Nanobody substitutions against the bacterial UPF0178 protein D1F64_03540

A tryptophan on a helix, next to the edge of a beta strand, was the landmark of the nanobody's site on the bacterial UPF0178 protein D1F64_03540. The structures and binding effects described here, however plausible, were computed and never measured.

Target sequence: MTEIFVDADACPVKDEVVRVGERHGLVMHFVSNQWMRLDDSPLVKRVIVPDGPDMADDWIVEHIAGADVAITTDIPLAARCMEKAARVLGPTGKPFTEDSIGMALAMRELHQQLRDSGEMMGGNRGFTRQDRSRFLSALENMVQAAKRG

Starting nanobody: DVQLVESGGGSVQAGGSLRLSCAASGKIYSLYTLGWFRQAPGKEREGVAAGPTGYPHKYYADSVKGRFTVSLDNAENTVYLQMNSLKPEDTALYYCAAANFIIVGFPKPELYDYWGQGTQVTVSS

Structure prediction before any mutation:
Amino acid sequence: MTEIFVDADACPVKDEVVRVGERHGLVMHFVSNQWMRLDDSPLVKRVIVPDGPDMADDWIVEHIAGADVAITTDIPLAARCMEKAARVLGPTGKPFTEDSIGMALAMRELHQQLRDSGEMMGGNRGFTRQDRSRFLSALENMVQAAKRG
Amino acid sequence: DVQLVESGGGSVQAGGSLRLSCAASGKIYSLYTLGWFRQAPGKEREGVAAGPTGYPHKYYADSVKGRFTVSLDNAENTVYLQMNSLKPEDTALYYCAAANFIIVGFPKPELYDYWGQGTQVTVSS
Repeated sequence: MTEIFVDADACPVKDEVVRVGERHGLVMHFVSNQWMRLDDSPLVKRVIVPDGPDMADDWIVEHIAGADVAITTDIPLAARCMEKAARVLGPTGKPFTEDSIGMALAMRELHQQLRDSGEMMGGNRGFTRQDRSRFLSALENMVQAAKRG
Repeated sequence: DVQLVESGGGSVQAGGSLRLSCAASGKIYSLYTLGWFRQAPGKEREGVAAGPTGYPHKYYADSVKGRFTVSLDNAENTVYLQMNSLKPEDTALYYCAAANFIIVGFPKPELYDYWGQGTQVTVSS
């Protein structure tokens, strides 16, 4: 049965995930090293991991399976989840694919080099209402596809 | 409301074994982590062993690793602590605790919502 795994650190779409997950009767794991205020739904599982690099990522990868969906902006986590045959969706509503992972890793490496050099100062636009609407539609489509196999 | 009731405490010689049980009742469908804590006289309550109910990995204090095993019986809503190779230093009041979070890592008492009244374990030399 499809379950949803959310990298909840700085996730702007927790409410949207809950809405879709509850409509489909899906268990949702929200994973963070910090306490989270979320609904007391039996489908909503709050997972508190220890502080440290990759603790939430490692937990998600350990538990995710091919019928599941992951929500994250973390490109290495997305790649690891896809290696487990899971589907991965970003909070702006863009699914990760093998091609988009390659592009995203290249962009991540470039941004890291620019930050190390001091030439780039966080150029991402803010999270918009259109991003929320796109995310809801994309998650619905992805959940339907995951349930079919 | 959730109630936790411990049993299985008692006195044993060093090197012996005991098995503690904790039965959960009430609104137990929201319990995601179960664990054991202990408190020796004059000391603070410390984590012993714990784990989330739906996941196989368990976490142990270094002082008990390899000697104690925590396990869960979901059908009976019961958590167990098998204590082997007991030492006088293990003498304490042992508490069962539960939380409505899946807690990964070593049990910290401030993360647990529900507590039993405790069962005494005494290990003599």

Residues were numbered sequentially along each chain, without an antibody scheme. At the start, the binder's CDR3 loop paired backbone to backbone with the target strand at Arg46 and Ile48, while CDR1 reached target Lys45 and CDR2 met the helix bearing Trp59. Each step was built on, and compared with, the best design so far, called the incumbent.

Step 1 put lysine in place of binder Tyr55 and threonine in place of Gly105. The tyrosine had hydrogen-bonded to target His29 and rested against Trp59 and His63; the glycine had grazed Pro50. The result was likely a far poorer binder than the incumbent. No reliable pose emerged, though losing an aromatic ring beside the helix was a plausible cause.

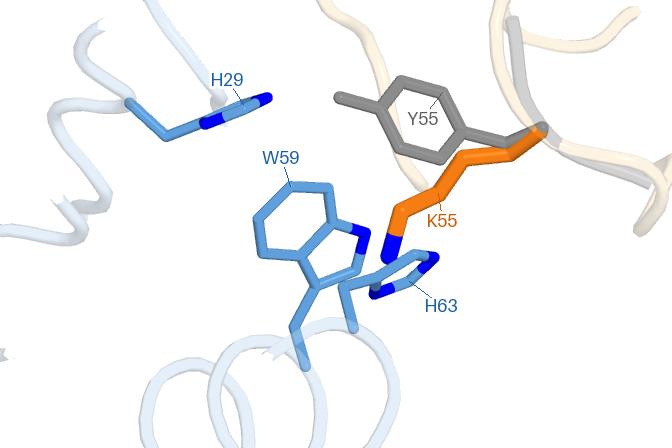
Lysine (orange) in place of binder Tyr55 (gray), overlaid on the earlier pose, with target His29, Trp59 and His63 in blue. In every panel, a dashed line is a polar contact in that particular model; the text goes by what most predictions agree on, which may be fewer bonds.

Step 2 put glutamate in place of binder Tyr32, which had touched and hydrogen-bonded to target Lys45, and leucine in place of Gly105, near target Pro50. Should the binder carry both, its affinity was predicted to hold about steady, so the incumbent stayed. Glu32 formed a salt bridge with Lys45 and Leu105 met target Ile48 and Pro50, but binder Val104 lost Pro50. Gains and losses may have cancelled.

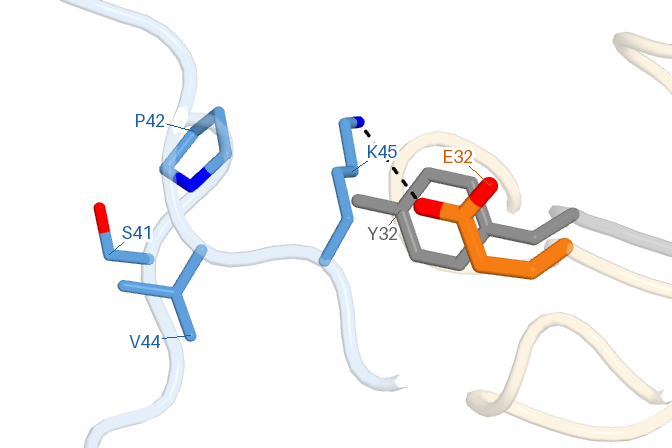
Glutamate in place of binder Tyr32, with target Ser41, Pro42, Val44 and Lys45.

Step 3 gave the binder aspartate in place of Tyr32, tryptophan in place of Tyr55 and glutamine in place of Val104. The tyrosines had met target Lys45 and the helix, respectively, and the valine had lain against target Val49, Pro50 and Trp59. Due to these substitutions, the modelled interaction was severely undermined. The binder could not be placed with confidence; a polar amide may have suited the valine's greasy patch poorly.

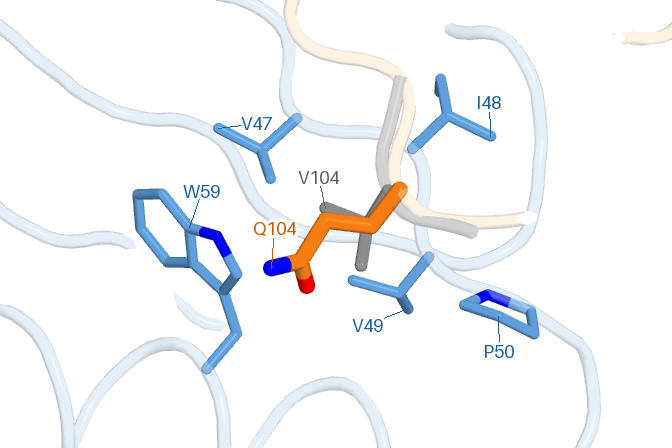
Glutamine in place of binder Val104, with target Val49, Pro50 and Trp59.

Step 4 put aspartate in place of binder Phe101 and leucine in place of both Ile102 and Val104. Phe101 had covered target Trp35, Arg46 and Ile48, while the other two had supplied the backbone pairing. Basically, the trio pushed predicted binding downward. Without a dependable pose, the cost could not be traced to any one substitution.

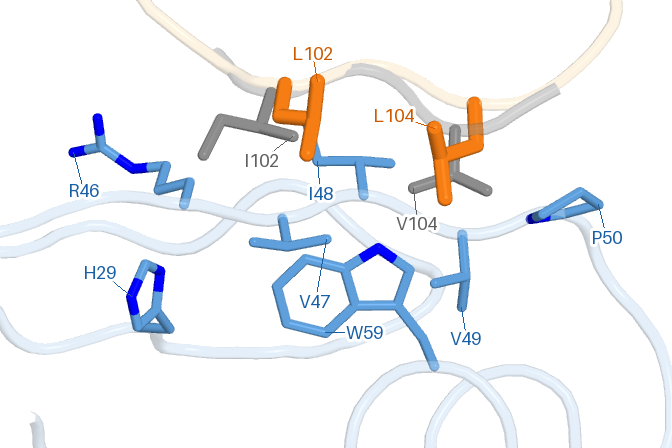
Leucines in place of binder Ile102 and Val104, with target Arg46 through Pro50 and Trp59.

Step 5 gave the binder tryptophan in place of Phe101, valine in place of Ile102 and glutamine in place of Gly105. On the target, the old residues had respectively touched the Trp35 patch, Lys45 and Val47, and, faintly, Pro50. This was likely a much weaker binder than the incumbent. Its position was uncertain, perhaps because the resized side chains fitted less well along the strand.

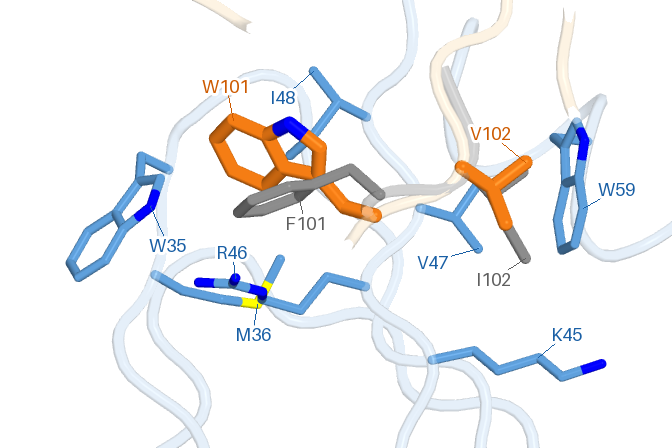
Tryptophan and valine in place of binder Phe101 and Ile102, with target Trp35, Arg46, Val47 and Ile48.

Step 6 put lysine in place of binder Tyr32, the partner of target Lys45, and serine in place of Val104, which had nestled against target Val49, Pro50 and Trp59. With this pair, affinity was expected to fall steeply. No trustworthy arrangement was found. Repulsion between the lysines and lost hydrophobic contact were both possible reasons.

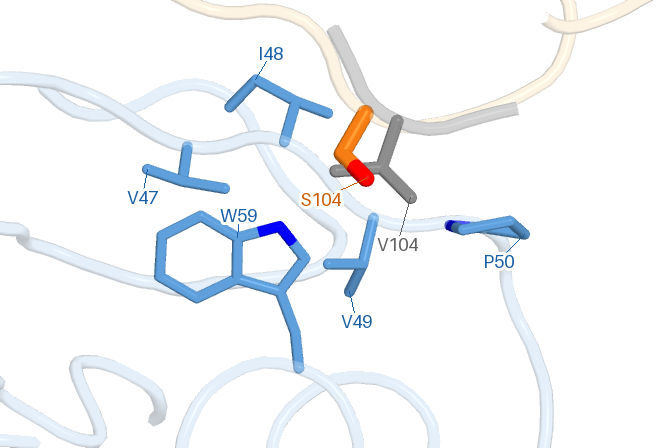
Serine in place of binder Val104, with target Val49, Pro50 and Trp59.

Step 7 put arginine in place of binder Tyr32 and Tyr55, and leucine in place of Phe101. These rings had contacted target Lys45, the helix and the Trp35 patch, respectively. Due to the three changes, the computed interaction was badly weakened. The pose was unresolved, but added positive charge may have been unwelcome at a site already holding Lys45 and Arg46.

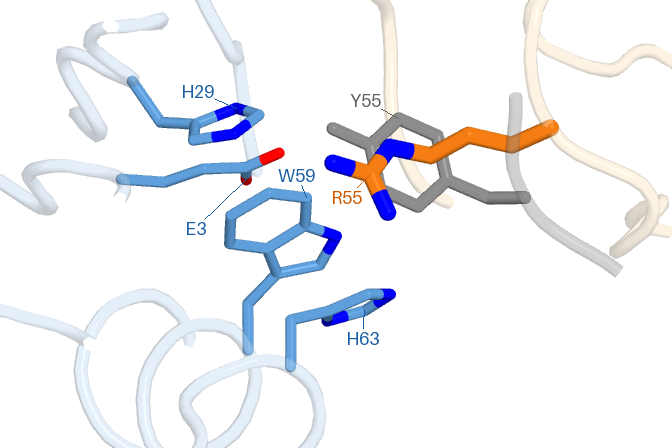
Arginine in place of binder Tyr55, with target Glu3, His29, Trp59 and His63.

Step 8 gave the binder methionine in place of Leu34, aspartate in place of Phe101 and lysine in place of Phe106. Only Phe101 had made steady contact, with target Trp35, Arg46 and Ile48. The set pushed predicted binding sharply upward and became the incumbent. Asp101 lay against Arg46 and formed a salt bridge with it, while Met34 and Lys106 made no lasting contact. Charge pairing was the likeliest reason, although it was not isolated. The same aspartate had appeared in step 4, where the accompanying leucines may have outweighed it.

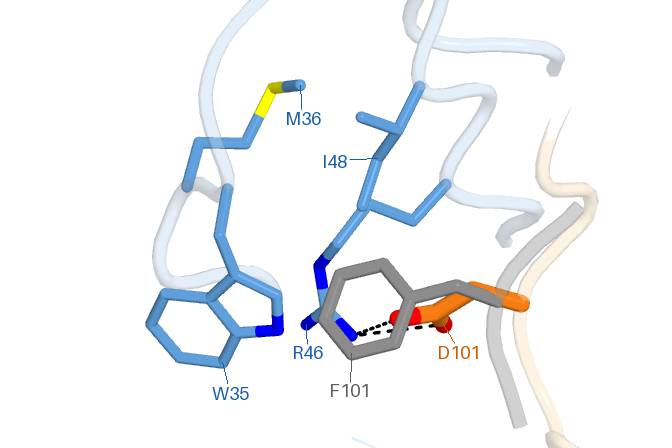
Aspartate in place of binder Phe101, with target Trp35, Met36, Arg46 and Ile48.

Step 9 put asparagine in place of binder Tyr55, glutamate in place of Asp101 and phenylalanine in place of Ile102. The old side chains had met the target helix, Arg46 and Val47, respectively. The variant was likely a far poorer binder than the incumbent. It had no convincing pose, so retaining a negative charge was apparently not enough alongside the other changes.

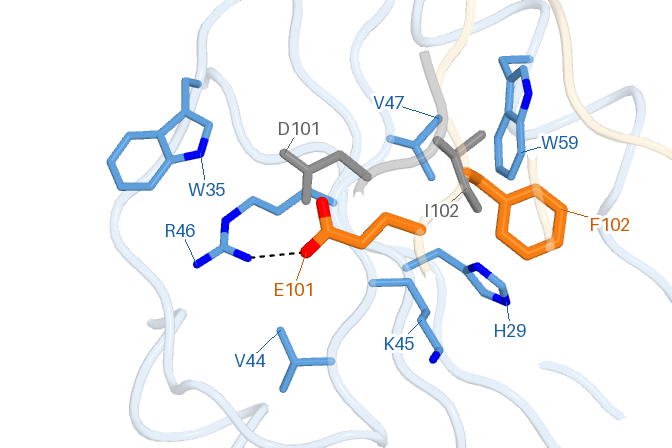
Glutamate and phenylalanine in place of binder Asp101 and Ile102, with target Trp35, Arg46, Val47 and Trp59.

Step 10 put histidine in place of binder Asp101 and tyrosine in place of Ile102, whose side chains had engaged target Arg46 and Val47. Should the binder carry these, its modelled affinity would drop a long way. The contacts could not be read reliably. Histidine could not supply the salt bridge, and tyrosine may have been too bulky beside the strand.

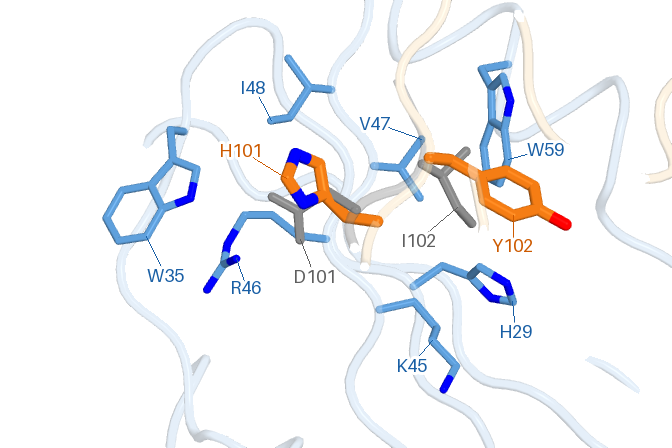
Histidine and tyrosine in place of binder Asp101 and Ile102, overlaid on the earlier pose, with target Trp35, Arg46 and Val47.

Step 11 put glutamate in place of binder Asp101, paired with target Arg46, and arginine in place of Gly105, which had brushed target Pro50. Due to this pair, the predicted interaction was greatly undermined. No pose was well supported. The longer acid may have been misaligned, or the arginine may have disturbed a loop that relied on glycine's flexibility.

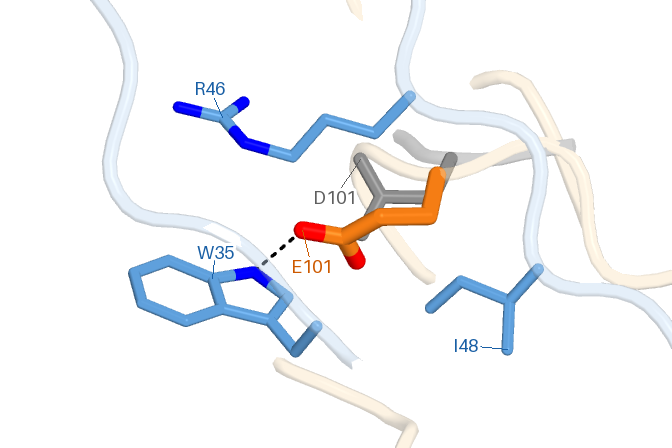
Glutamate in place of binder Asp101, with target Trp35, Arg46 and Ile48.

Step 12 put phenylalanine back in place of binder Asp101, the partner of target Arg46, and isoleucine in place of Val104, which had touched target Val49, Pro50 and Trp59. Basically, this pushed computed binding far downward. Ile104 kept the valine's contacts, while Phe101 again covered target Trp35, Arg46 and Ile48 without a salt bridge. That strengthened the case for aspartate, though a cost from isoleucine could not be excluded.

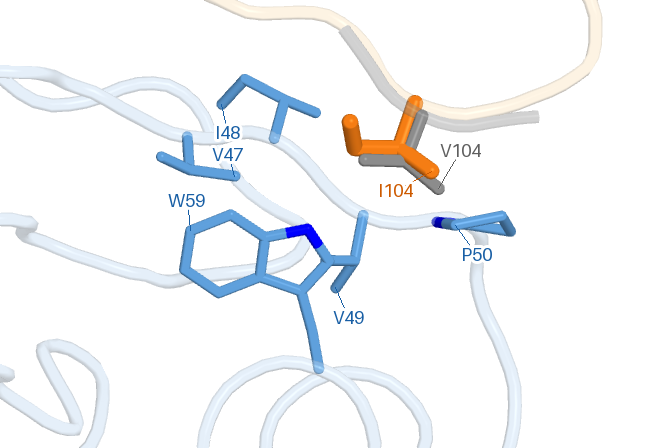
Isoleucine in place of binder Val104, with target Val47 through Pro50 and Trp59.

Step 13 put histidine in place of binder Tyr32, which had leaned on and hydrogen-bonded to target Lys45, and leucine in place of Pro52, which had lacked steady contact. This was likely a better binder than the incumbent, and it was carried forward. His32 kept the hydrogen bond and Leu52 reached target Trp59. Binder His57 and Ile102 also closed against Trp59, and His57 hydrogen-bonded to target Glu62. Fuller burial of the tryptophan probably helped, although neither substitution was tested alone.

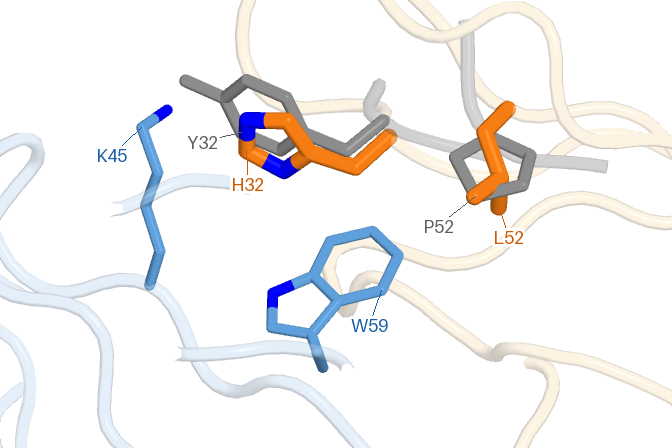
Histidine and leucine in place of binder Tyr32 and Pro52, with target Lys45 and Trp59.

Step 14 gave the binder histidine in place of Tyr55, threonine in place of Val104 and alanine in place of Gly105. The first two had flanked target Trp59, and the glycine had skimmed Pro50. With all three, affinity was predicted to fall heavily. His55 hydrogen-bonded to target Glu62, and Ala105 bonded to the Ile48 backbone and touched Ile48 and Val49. However, Thr104 kept only its backbone bond, and binder Leu52 and His57 left the helix. The new contacts seemed poor compensation for uncovering Trp59.

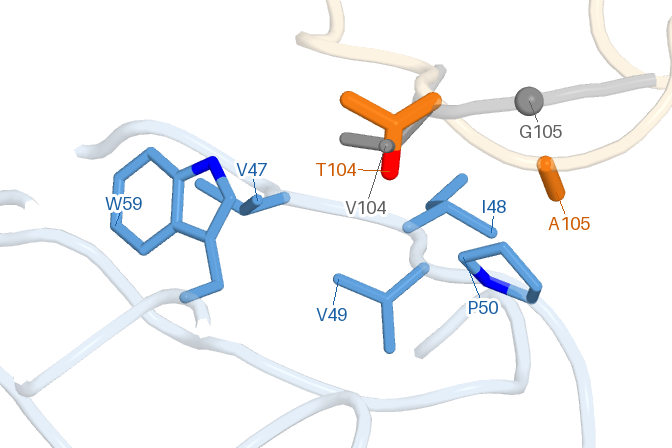
Threonine and alanine in place of binder Val104 and Gly105, with target Val47 through Pro50 and Trp59.

Step 15 put leucine in place of binder Ile102, which had touched target Val47 and Trp59, and phenylalanine in place of Leu111, which had touched target Trp35 and Ile48. Due to these substitutions, the modelled interaction was undermined. Leu102 kept the backbone pairing but traded Trp59 for Lys45, and Phe111 retained only Ile48. Binder Leu52 and His57 lost the helix, which apparently outweighed new contacts with target His29 and Ile48.

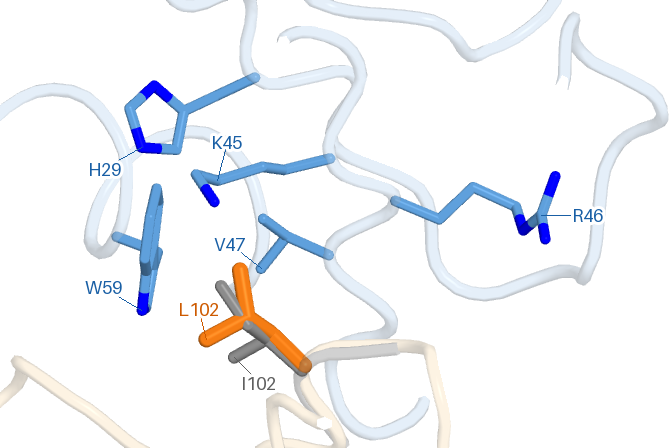
Leucine in place of binder Ile102, with target Lys45, Arg46, Val47 and Trp59.

Step 16 put glutamine in place of binder His32, which had hydrogen-bonded to target Lys45, and phenylalanine in place of Pro107, which had made no steady contact. The pair pushed predicted binding upward and was kept. Gln32 only grazed Lys45 and Phe107 found no steady partner, so their own contacts did not explain the gain. Binder Lys106 now hydrogen-bonded to the backbone of target Asn33 and Val49, and binder Val104 pressed against target Ile48, suggesting that CDR3 had resettled.

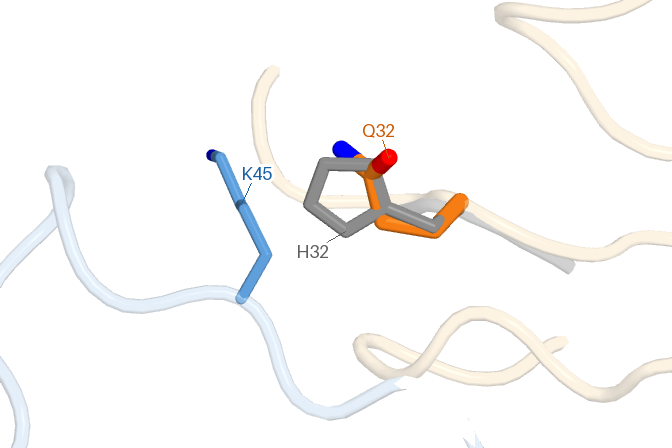
Glutamine in place of binder His32, with target Lys45.

Step 17 gave the binder serine in place of His57, tyrosine in place of Ile102 and leucine in place of Val104. All three had touched target Trp59, and His57 had also bonded to Glu62. Should the binder carry them, its affinity was expected to fall sharply. The backbone pairing survived and Leu104 still reached Trp59, but binder positions 52, 55, 57 and 102 no longer did. Opening that cluster was the probable cost.

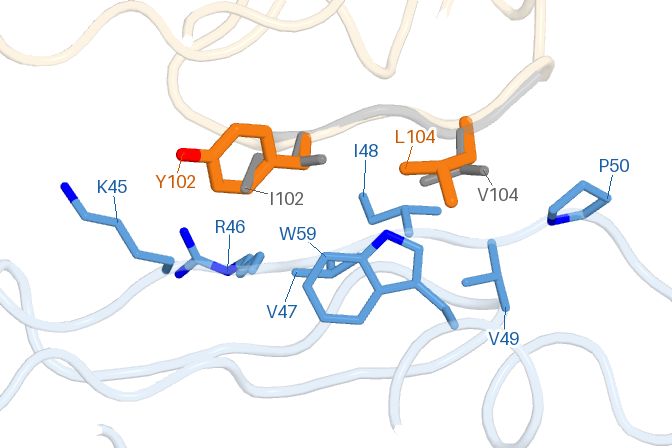
Tyrosine and leucine in place of binder Ile102 and Val104, with target Lys45 through Pro50 and Trp59.

Step 18 put asparagine in place of binder His57, the partner of target Trp59 and Glu62, and arginine in place of Leu111, which had rested on target Ile48. Due to these changes, the computed interaction was weakened. Asn57 hydrogen-bonded to target Glu62 and His63 but left Trp59, while Arg111 met Trp35 instead of Ile48. Binder Lys106 also lost its bonds to the target backbone. These losses probably exceeded the polar gains.

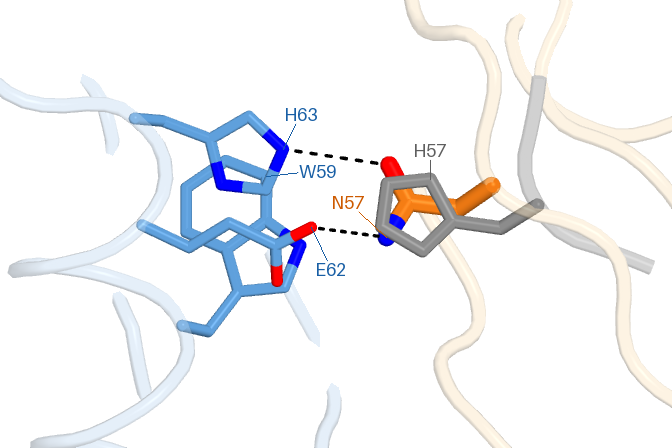
Asparagine in place of binder His57, with target Trp59, Glu62 and His63.

The best design overall came from step 16 and was predicted to bind far better than the start. It carried Gln32, Met34, Leu52, Asp101, Lys106 and Phe107.

Final nanobody: DVQLVESGGGSVQAGGSLRLSCAASGKIYSLQTMGWFRQAPGKEREGVAAGLTGYPHKYYADSVKGRFTVSLDNAENTVYLQMNSLKPEDTALYYCAAANDIIVGKFKPELYDYWGQGTQVTVSS

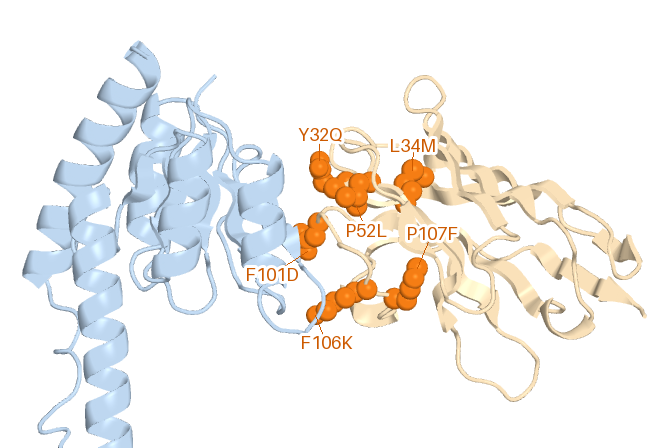
The final complex, with the target in pale blue, the binder in pale orange and side chains that differ from the start as orange spheres.

The predictions favored a binder whose CDR3 paired with the target backbone at Arg46 and Ile48, using beta-branched, hydrophobic Ile102 and Val104. Those side chains joined binder Leu52, Tyr55 and His57 around target Trp59, with His57 also bonding to target Glu62. A short acid was favored at binder position 101, where aspartate paired with target Arg46 and hydrogen-bonded to Trp35. Binder Lys106 ultimately reached the target backbone and formed a salt bridge with Asp51, while binder Leu111 covered target Ile48. Binder position 32 accepted several polar side chains.

The predictions disfavored designs with polar or larger residues at binder position 104, leucine or aromatics at 102, replacements for Tyr55 or Asp101, or positive charge facing target Lys45. Because substitutions always came in groups, these preferences remained inferences. Backbone pairing alone did not appear sufficient: the favored design also enclosed the target's tryptophan and gave its arginine an opposite charge.